Interviewer: The target is Large ribosomal subunit protein uL30-like ferredoxin-like fold domain-containing protein, from Boreoeutheria.

Target sequence: MTRLRRAPDRHSLAFVVRIERINGVSSLVQRTIARLRLNKILGGVFVKVTPETIKTLCIVEPYVTWGFPNLKSVRELILKRGQAKVKNKVIPLTDNTVIEEHLGKFDVICLEDLIHEIAFPGKNFLAISRFLRPFQLIGPSRYQE

Starting minibinder: MDQAERAAEKLARLAPYGLTPEEILEIYVAIGGASPASEEEGERRERQFRRRLEEYLRRQRRQ

In silico complex, binder last:
């Protein structure tokens, strides 16, 4: 019997927010920001913490900030601002049928399953996290075009 | 250095983009800055973050 999973003293999940313009910065930084899907200022994404992702964050460090949210914070963010993109349409995460259709192969069949898989990253984190649209933390009317 | 202080210093850079202190606090909360250990601890971290943010904003205004 394996021991129950614990939250380690080291963090396994980060939430990364872009806080600066990237006009005129190096192409490496611009491509790295694009890989993270931080194409808009104040956009936010969940990232699994690994040595490789830490190196990625170091490359873009002047242009982003990040923290290490717990389960409660992850739940609140996904419930308040969570969206998915299905067939070029933005879908709120209120319909478990949509979640099961896209993530059922990972045994994610409802919103609570999705929240847990983000908060406690496993082997399928990348695919599951990419179902979520990057978060927009401040309404788009503040940053017209 | 305290996490709240580090976060406040970095997030104060958003003020020239037109964000209010309330909006900046929302970002601090979104990244998990207000610890979830208890509501009391979370409120304390928010107060500390708000105090440090005000310090940095005042510095910007003094030229």
């Amino acid at each position: 019997m394996t021991r129950l999973r614990r939250a380690p003293d080291r963090h396994s999940l980060a939430f990364v927010v872009r806080i600066e313009r990237i006009n005129g910065v190096s192409s490496l930084v611009q491509r790295t920001i694009a890989r993270l899907r931080l194409n808009k200022i104040l956009g936010g994404v969940f990232v699994k913490v690994t040595p490789e992702t830490i190196k990625t964050l170091c490359i873009v460090e002047p242009y982003v900030t990040w923290g290490f949210p717990n389960l409660k914070s992850v739940r609140e963010l996904i419930l308040k601002r969570g969206q998915a993109k299905v067939k070029n349409k933005v879908i709120p995460l209120t319909d478990n049928t949509v979640i099961e259709e896209h993530l059922g192969k990972f045994d994610v069949i409802c919103l609570e399953d999705l929240i847990h898989e983000i908060a406690f990253p496993g082997k399928n984190f990348l695919a599951i996290s990419r179902f979520l649209r990057p978060f927009q933390l401040i309404g788009p009317s503040r940053y017209q075009e | 250095m305290d996490q709240a202080e580090r976060a406040a210093e970095k997030l104060a850079r958003l003020a020239p983009y037109g964000l209010t202190p309330e909006e900046i606090l929302e970002i601090y909360v979104a990244i998990g800055g207000a610890s979830p250990a208890s509501e009391e601890e979370g409120e304390r971290r928010e107060r500390q973050f708000r105090r440090r943010l005000e310090e940095y904003l005042r510095r910007q205004r003094r030229q």

Designer: All structures and binding outcomes here are computed predictions, not measurements.

Interviewer: Is valine in place of the binder's Ile31 expected to increase affinity?

Designer: No, a decrease is expected. In helix 2, the smaller valine keeps contact with target Trp66 and the backbone hydrogen bond with Phe68, but trades Gly67 for Thr65. Binder Tyr17 also loses its hydrogen bonds to target Glu20 and Arg21, which may contribute.

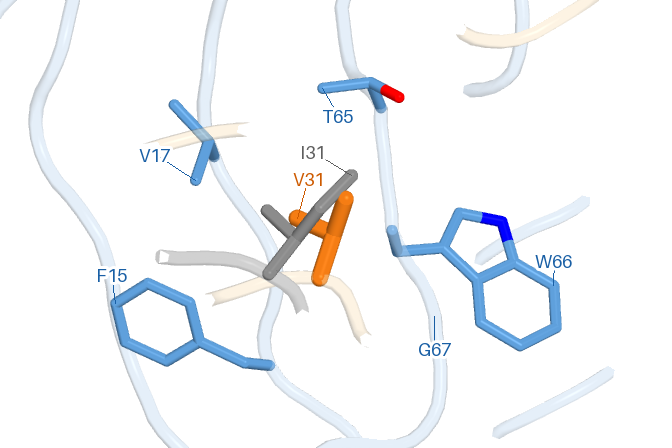
Valine (orange) in place of binder Ile31 (gray), near target Thr65, Trp66 and Gly67 (blue). Dashes in these pictures mark polar contacts in a single prediction; the text goes by what most predictions agree on, which may be fewer bonds.

Interviewer: Do histidine in place of Lys10, valine in place of Tyr17, leucine in place of Ile31 and isoleucine in place of Glu39 improve affinity?

Designer: No, predicted affinity drops sharply, and the binder has no reliable placement. Removing the salt bridge from Lys10 to target Glu61 and the hydrogen bonds of Tyr17 plausibly loosens helix 1, but no mutation is isolated.

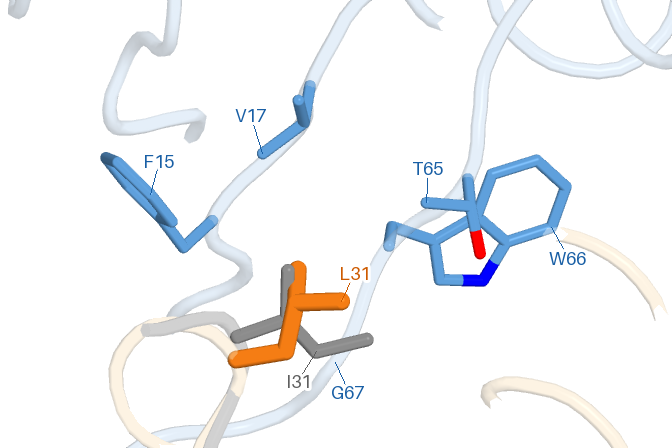
Leucine in place of Ile31, near target Phe15, Trp66 and Gly67.

Interviewer: Does a design with valine in place of Ala12, valine in place of Ile31 and alanine in place of Leu57 gain or lose affinity?

Designer: It gains predicted affinity and becomes the parent for further mutations. Val31 now rests against target Phe15 and Trp66, and binder Gln3 engages target Trp66 and Phe68, although binder Arg13 loses its contacts. Positions 12 and 57 make no lasting contact. Since Val31 alone fares worse, they may help indirectly.

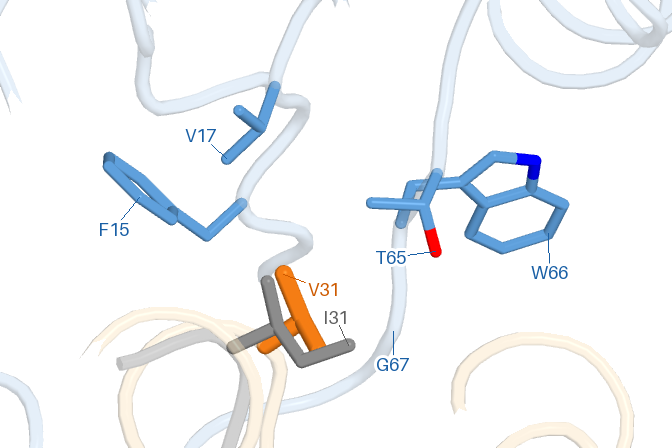
Valine in place of Ile31, near target Phe15, Val17 and Trp66.

Interviewer: Compared with this parent, does threonine in place of Val31 improve binding?

Designer: No, modelled binding declines. Threonine retains target Trp66 and the backbone bond with Phe68, but loses Phe15. It has nearly valine's shape, so its hydroxyl probably suits this aromatic patch less than a methyl does.

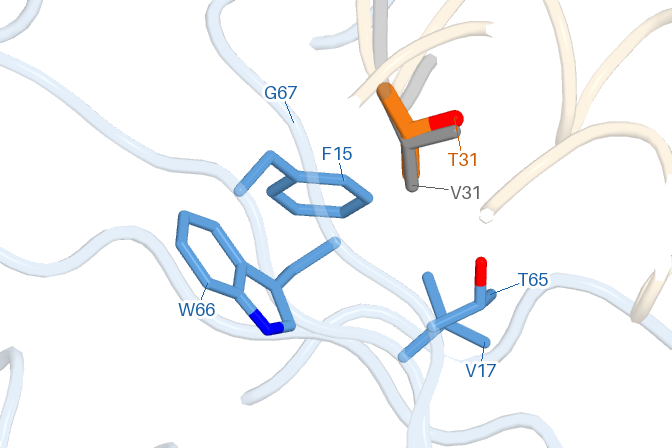
Threonine in place of Val31, near target Phe15 and Trp66.

Interviewer: Should tyrosine in place of Gln3, valine in place of Glu26 and isoleucine in place of Val31 increase affinity?

Designer: No, a large decrease is expected. Tyr3 keeps target Phe68 but loses the hydrogen bond and packing with Trp66. Val26 cannot form salt bridges with target Lys80 and Arg81, and Ile31 misses target Phe15. Any of these could matter.

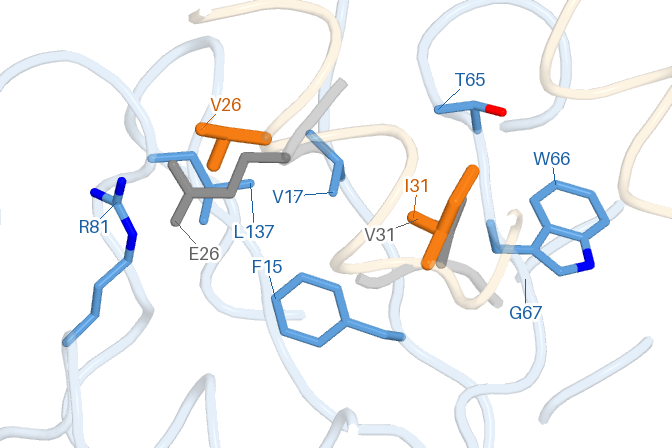
Isoleucine in place of Val31 and valine in place of Glu26, with target Phe15, Trp66, Arg81 and Leu137.

Interviewer: Tell me whether asparagine in place of Leu11, tyrosine in place of Glu23 and glutamine in place of Glu39 improve affinity.

Designer: No, computed affinity drops steeply, and the pose is uncertain. In the parent, these residues respectively meet target Thr65, lie against Gly139 and graze Lys72. Losing a hydrophobic contact and two negative charges may be responsible.

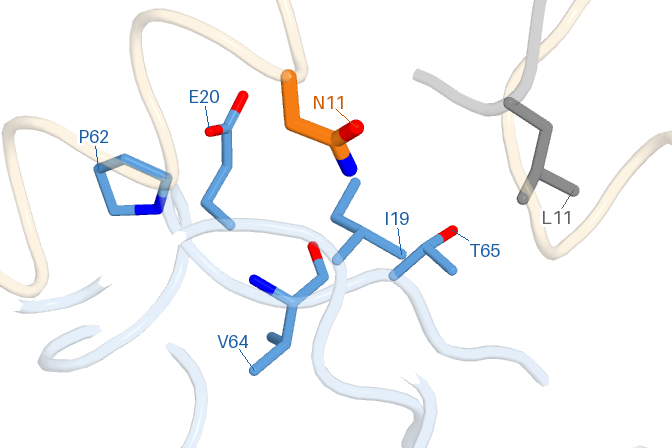
Asparagine in place of Leu11, overlaid on the parent's pose near target Ile19 and Thr65.

Interviewer: Is affinity gained or lost with tryptophan in place of both Leu11 and Gly32, alanine in place of Ile27 and asparagine in place of Val31?

Designer: Much is predicted to be lost, and no dependable pose emerges. Ile27 covers target Val17 and Leu137 in the parent. Shrinking it and making position 31 polar likely erodes hydrophobic packing, while the tryptophans may crowd the interface.

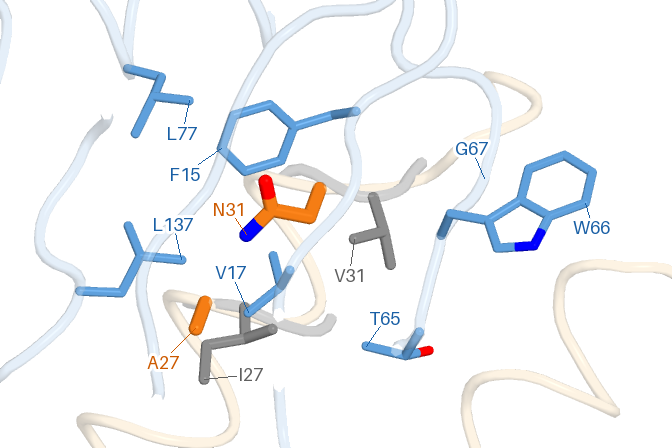
Asparagine in place of Val31 and alanine in place of Ile27, overlaid on the parent's pose near target Phe15, Val17, Trp66 and Leu137.

Interviewer: Is binding better than the parent's with asparagine in place of Gln3, aspartate in place of Lys10, valine in place of Thr20 and proline in place of Ala30?

Designer: No, predicted binding declines greatly, leaving the contacts unresolved. Aspartate could repel target Glu61, which Lys10 pairs with, and proline could distort helix 2 where Ala30 meets target Phe15.

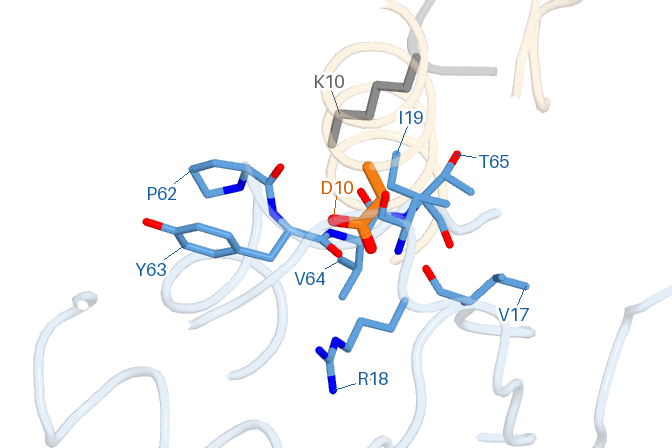
Aspartate in place of Lys10, overlaid on the parent's pose near target Ile19, Val64 and Thr65.

Interviewer: Are phenylalanine in place of Leu11, tyrosine in place of Leu14, leucine in place of Val31 and serine in place of Gly32 expected to increase affinity?

Designer: No, a large decrease is expected, with no trustworthy placement. All four residues grow, so they may overfill the space against target Ile19, Thr65, Trp66 and Phe68.

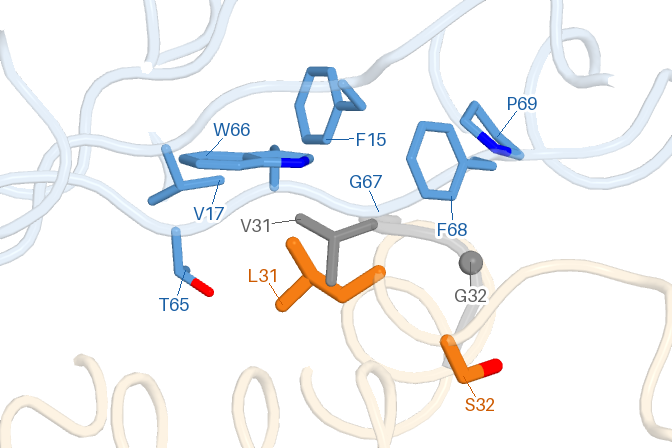
Leucine in place of Val31 and serine in place of Gly32, near target Phe15, Trp66, Phe68 and Pro69.

Interviewer: Does arginine in place of Glu26 improve affinity?

Designer: No, predicted affinity is about steady, so the parent stays. Arginine forfeits the salt bridges to target Lys80 and Arg81 and brings like charges together. However, it still leans on Arg81 and hydrogen-bonds to the backbone of target Leu137, which may compensate.

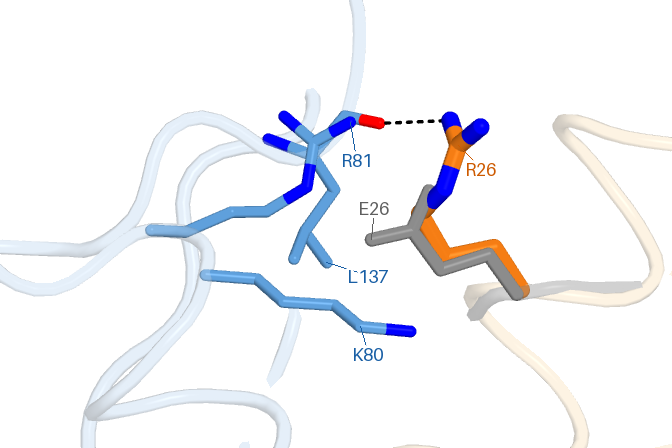
Arginine in place of Glu26, near target Lys80, Arg81 and Leu137.

Interviewer: Does the design with glycine in place of Pro36 gain or lose affinity?

Designer: It gains modelled affinity and is the new parent. Neither loop residue holds a target contact, though binder Glu23 picks up target Ile138. A more flexible loop might help, but the contacts offer no clear explanation.

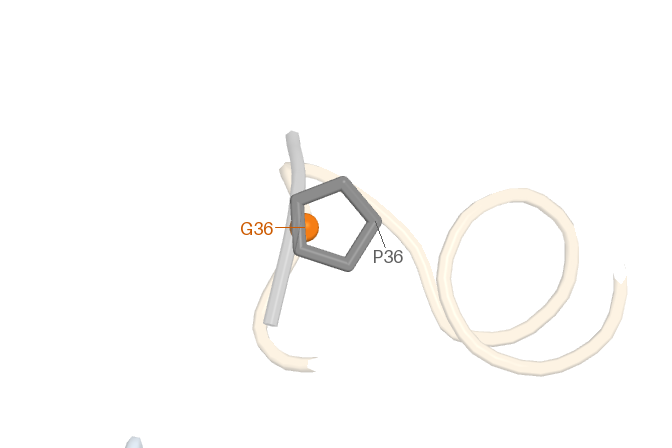
Glycine in place of Pro36, with no target residue near enough to draw.

Interviewer: Against that parent, does leucine in place of Ala7 improve binding?

Designer: No, computed binding declines sharply. In helix 1, alanine just brushes target Thr65 and Trp66. Leucine presses on Thr65, while binder Gln3 loses its packing against target Trp66 and Phe68, and binder Ser35 leaves target Pro69. The added bulk probably wedges these surfaces apart.

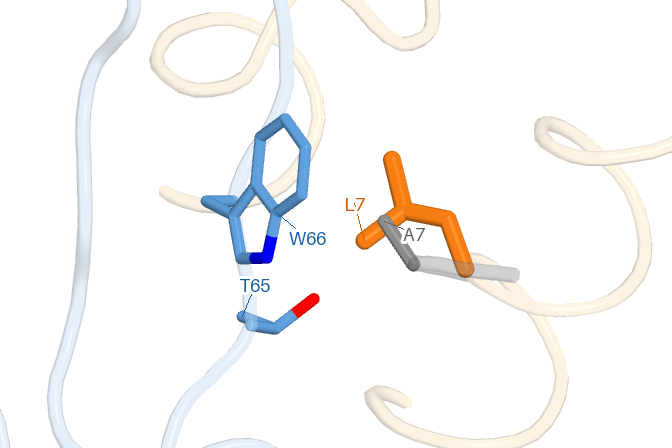
Leucine in place of Ala7, near target Thr65 and Trp66.

Interviewer: Should proline in place of both Met1 and Ala37, alanine in place of Pro16 and lysine in place of Tyr17 increase affinity?

Designer: Yes, an increase is expected, and all four carry forward. Tyr17 has no stable contact in the parent, whereas Lys17 forms a salt bridge with target Glu20 and hydrogen bonds with Ile19 and Tyr143. The other three stay off the target, so lysine is a plausible contributor, though its effect is not isolated.

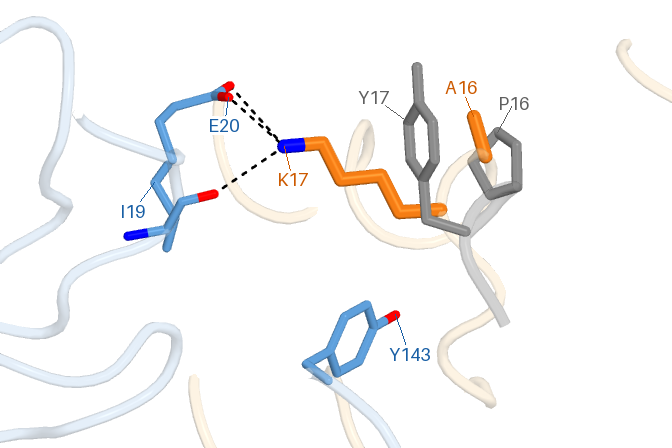
Lysine in place of Tyr17 and alanine in place of Pro16, with target Ile19, Glu20 and Tyr143.

Interviewer: Do aspartate in place of Ser35, leucine in place of Gln60 and alanine in place of Arg62 improve affinity?

Designer: No, predicted affinity is roughly steady, and none is kept. Like serine, aspartate hydrogen-bonds from the loop to target Asn70 and Ser73, although it loses Pro69. The two helix 3 positions do not engage the target.

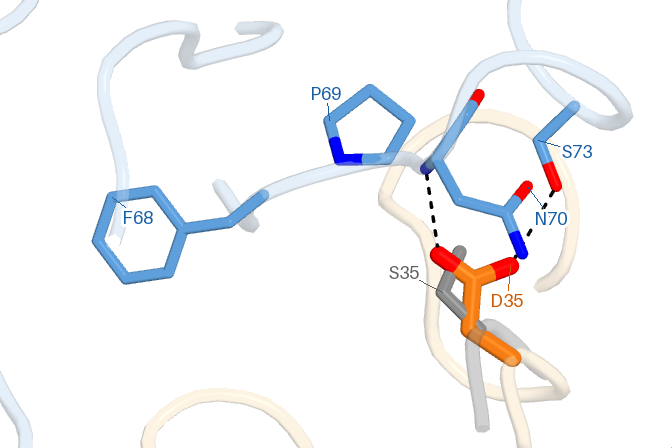
Aspartate in place of Ser35, near target Pro69, Asn70 and Ser73.

Interviewer: Is affinity gained or lost with tyrosine in place of Leu19, glutamine in place of Thr20, leucine in place of Ile27 and tryptophan in place of Gly32?

Designer: A large loss is predicted. Tyr19 trades target Tyr143 for Ile138, Leu27 adds target Ile138, and Trp32 lies against target Gly67 and Phe68. Meanwhile, binder Glu26, Ala30 and Ser35 lose contacts with target Arg81, Phe15 and Asn70 respectively, suggesting a disturbed fit.

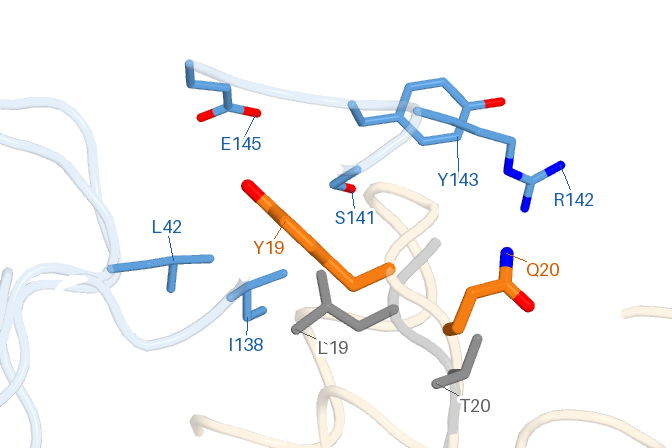
Tyrosine in place of Leu19 and glutamine in place of Thr20, with target Leu42, Ile138 and Tyr143.

Interviewer: Compared with the parent, does alanine in place of Arg62 alone improve binding?

Designer: No, modelled binding is on a par, and the parent stays. Neither residue makes lasting target contact from this end of helix 3.

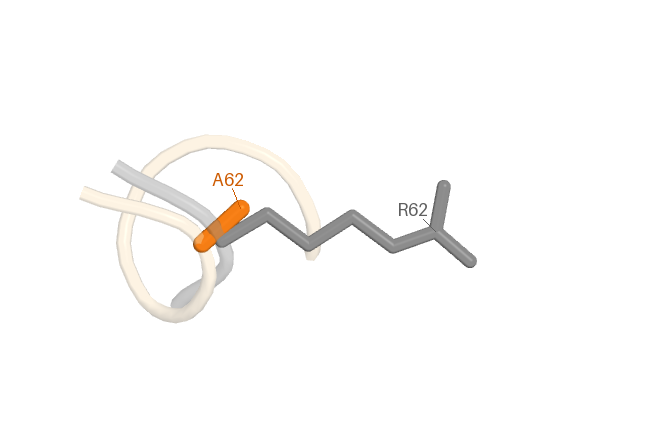
Alanine in place of Arg62, with no target residue near enough to draw.

Interviewer: Which design is best overall?

Designer: The one carrying Pro1, Val12, Ala16, Lys17, Val31, Gly36, Pro37 and Ala57, which is predicted to bind far better than the start.

Its sequence: PDQAERAAEKLVRLAAKGLTPEEILEIYVAVGGASGPSEEEGERRERQFRRRLEEYARRQRRQ

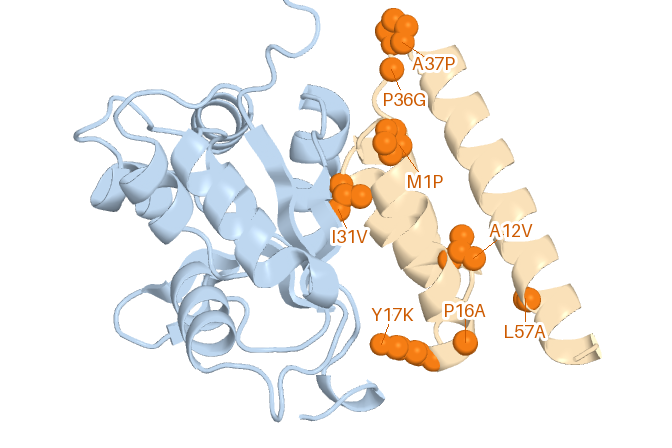
The final complex, with the target pale blue, the binder pale orange and changed side chains as orange spheres.

Interviewer: What does this target want from a binder?

Designer: The predictions favor a closely fitted aliphatic center. Leu11 and Leu14 meet target Thr65 and Ile19, Leu19 meets target Leu42 and Tyr143, and Ile27 covers target Val17 and Leu137. Compact Ala30 and Val31 sit on target Phe15, though valine's value depends on the rest of the binder.

Around this, they favor complementary charges: Lys10 and Lys17 for target Glu61 and Glu20, and glutamates at 23, 26 and 39 for the target's basic residues, although position 26 tolerates arginine. Polar Gln3 and Ser35 supply hydrogen bonds.

They disfavor bulk at position 7, polarity at 31, and designs that enlarge several contact residues at once.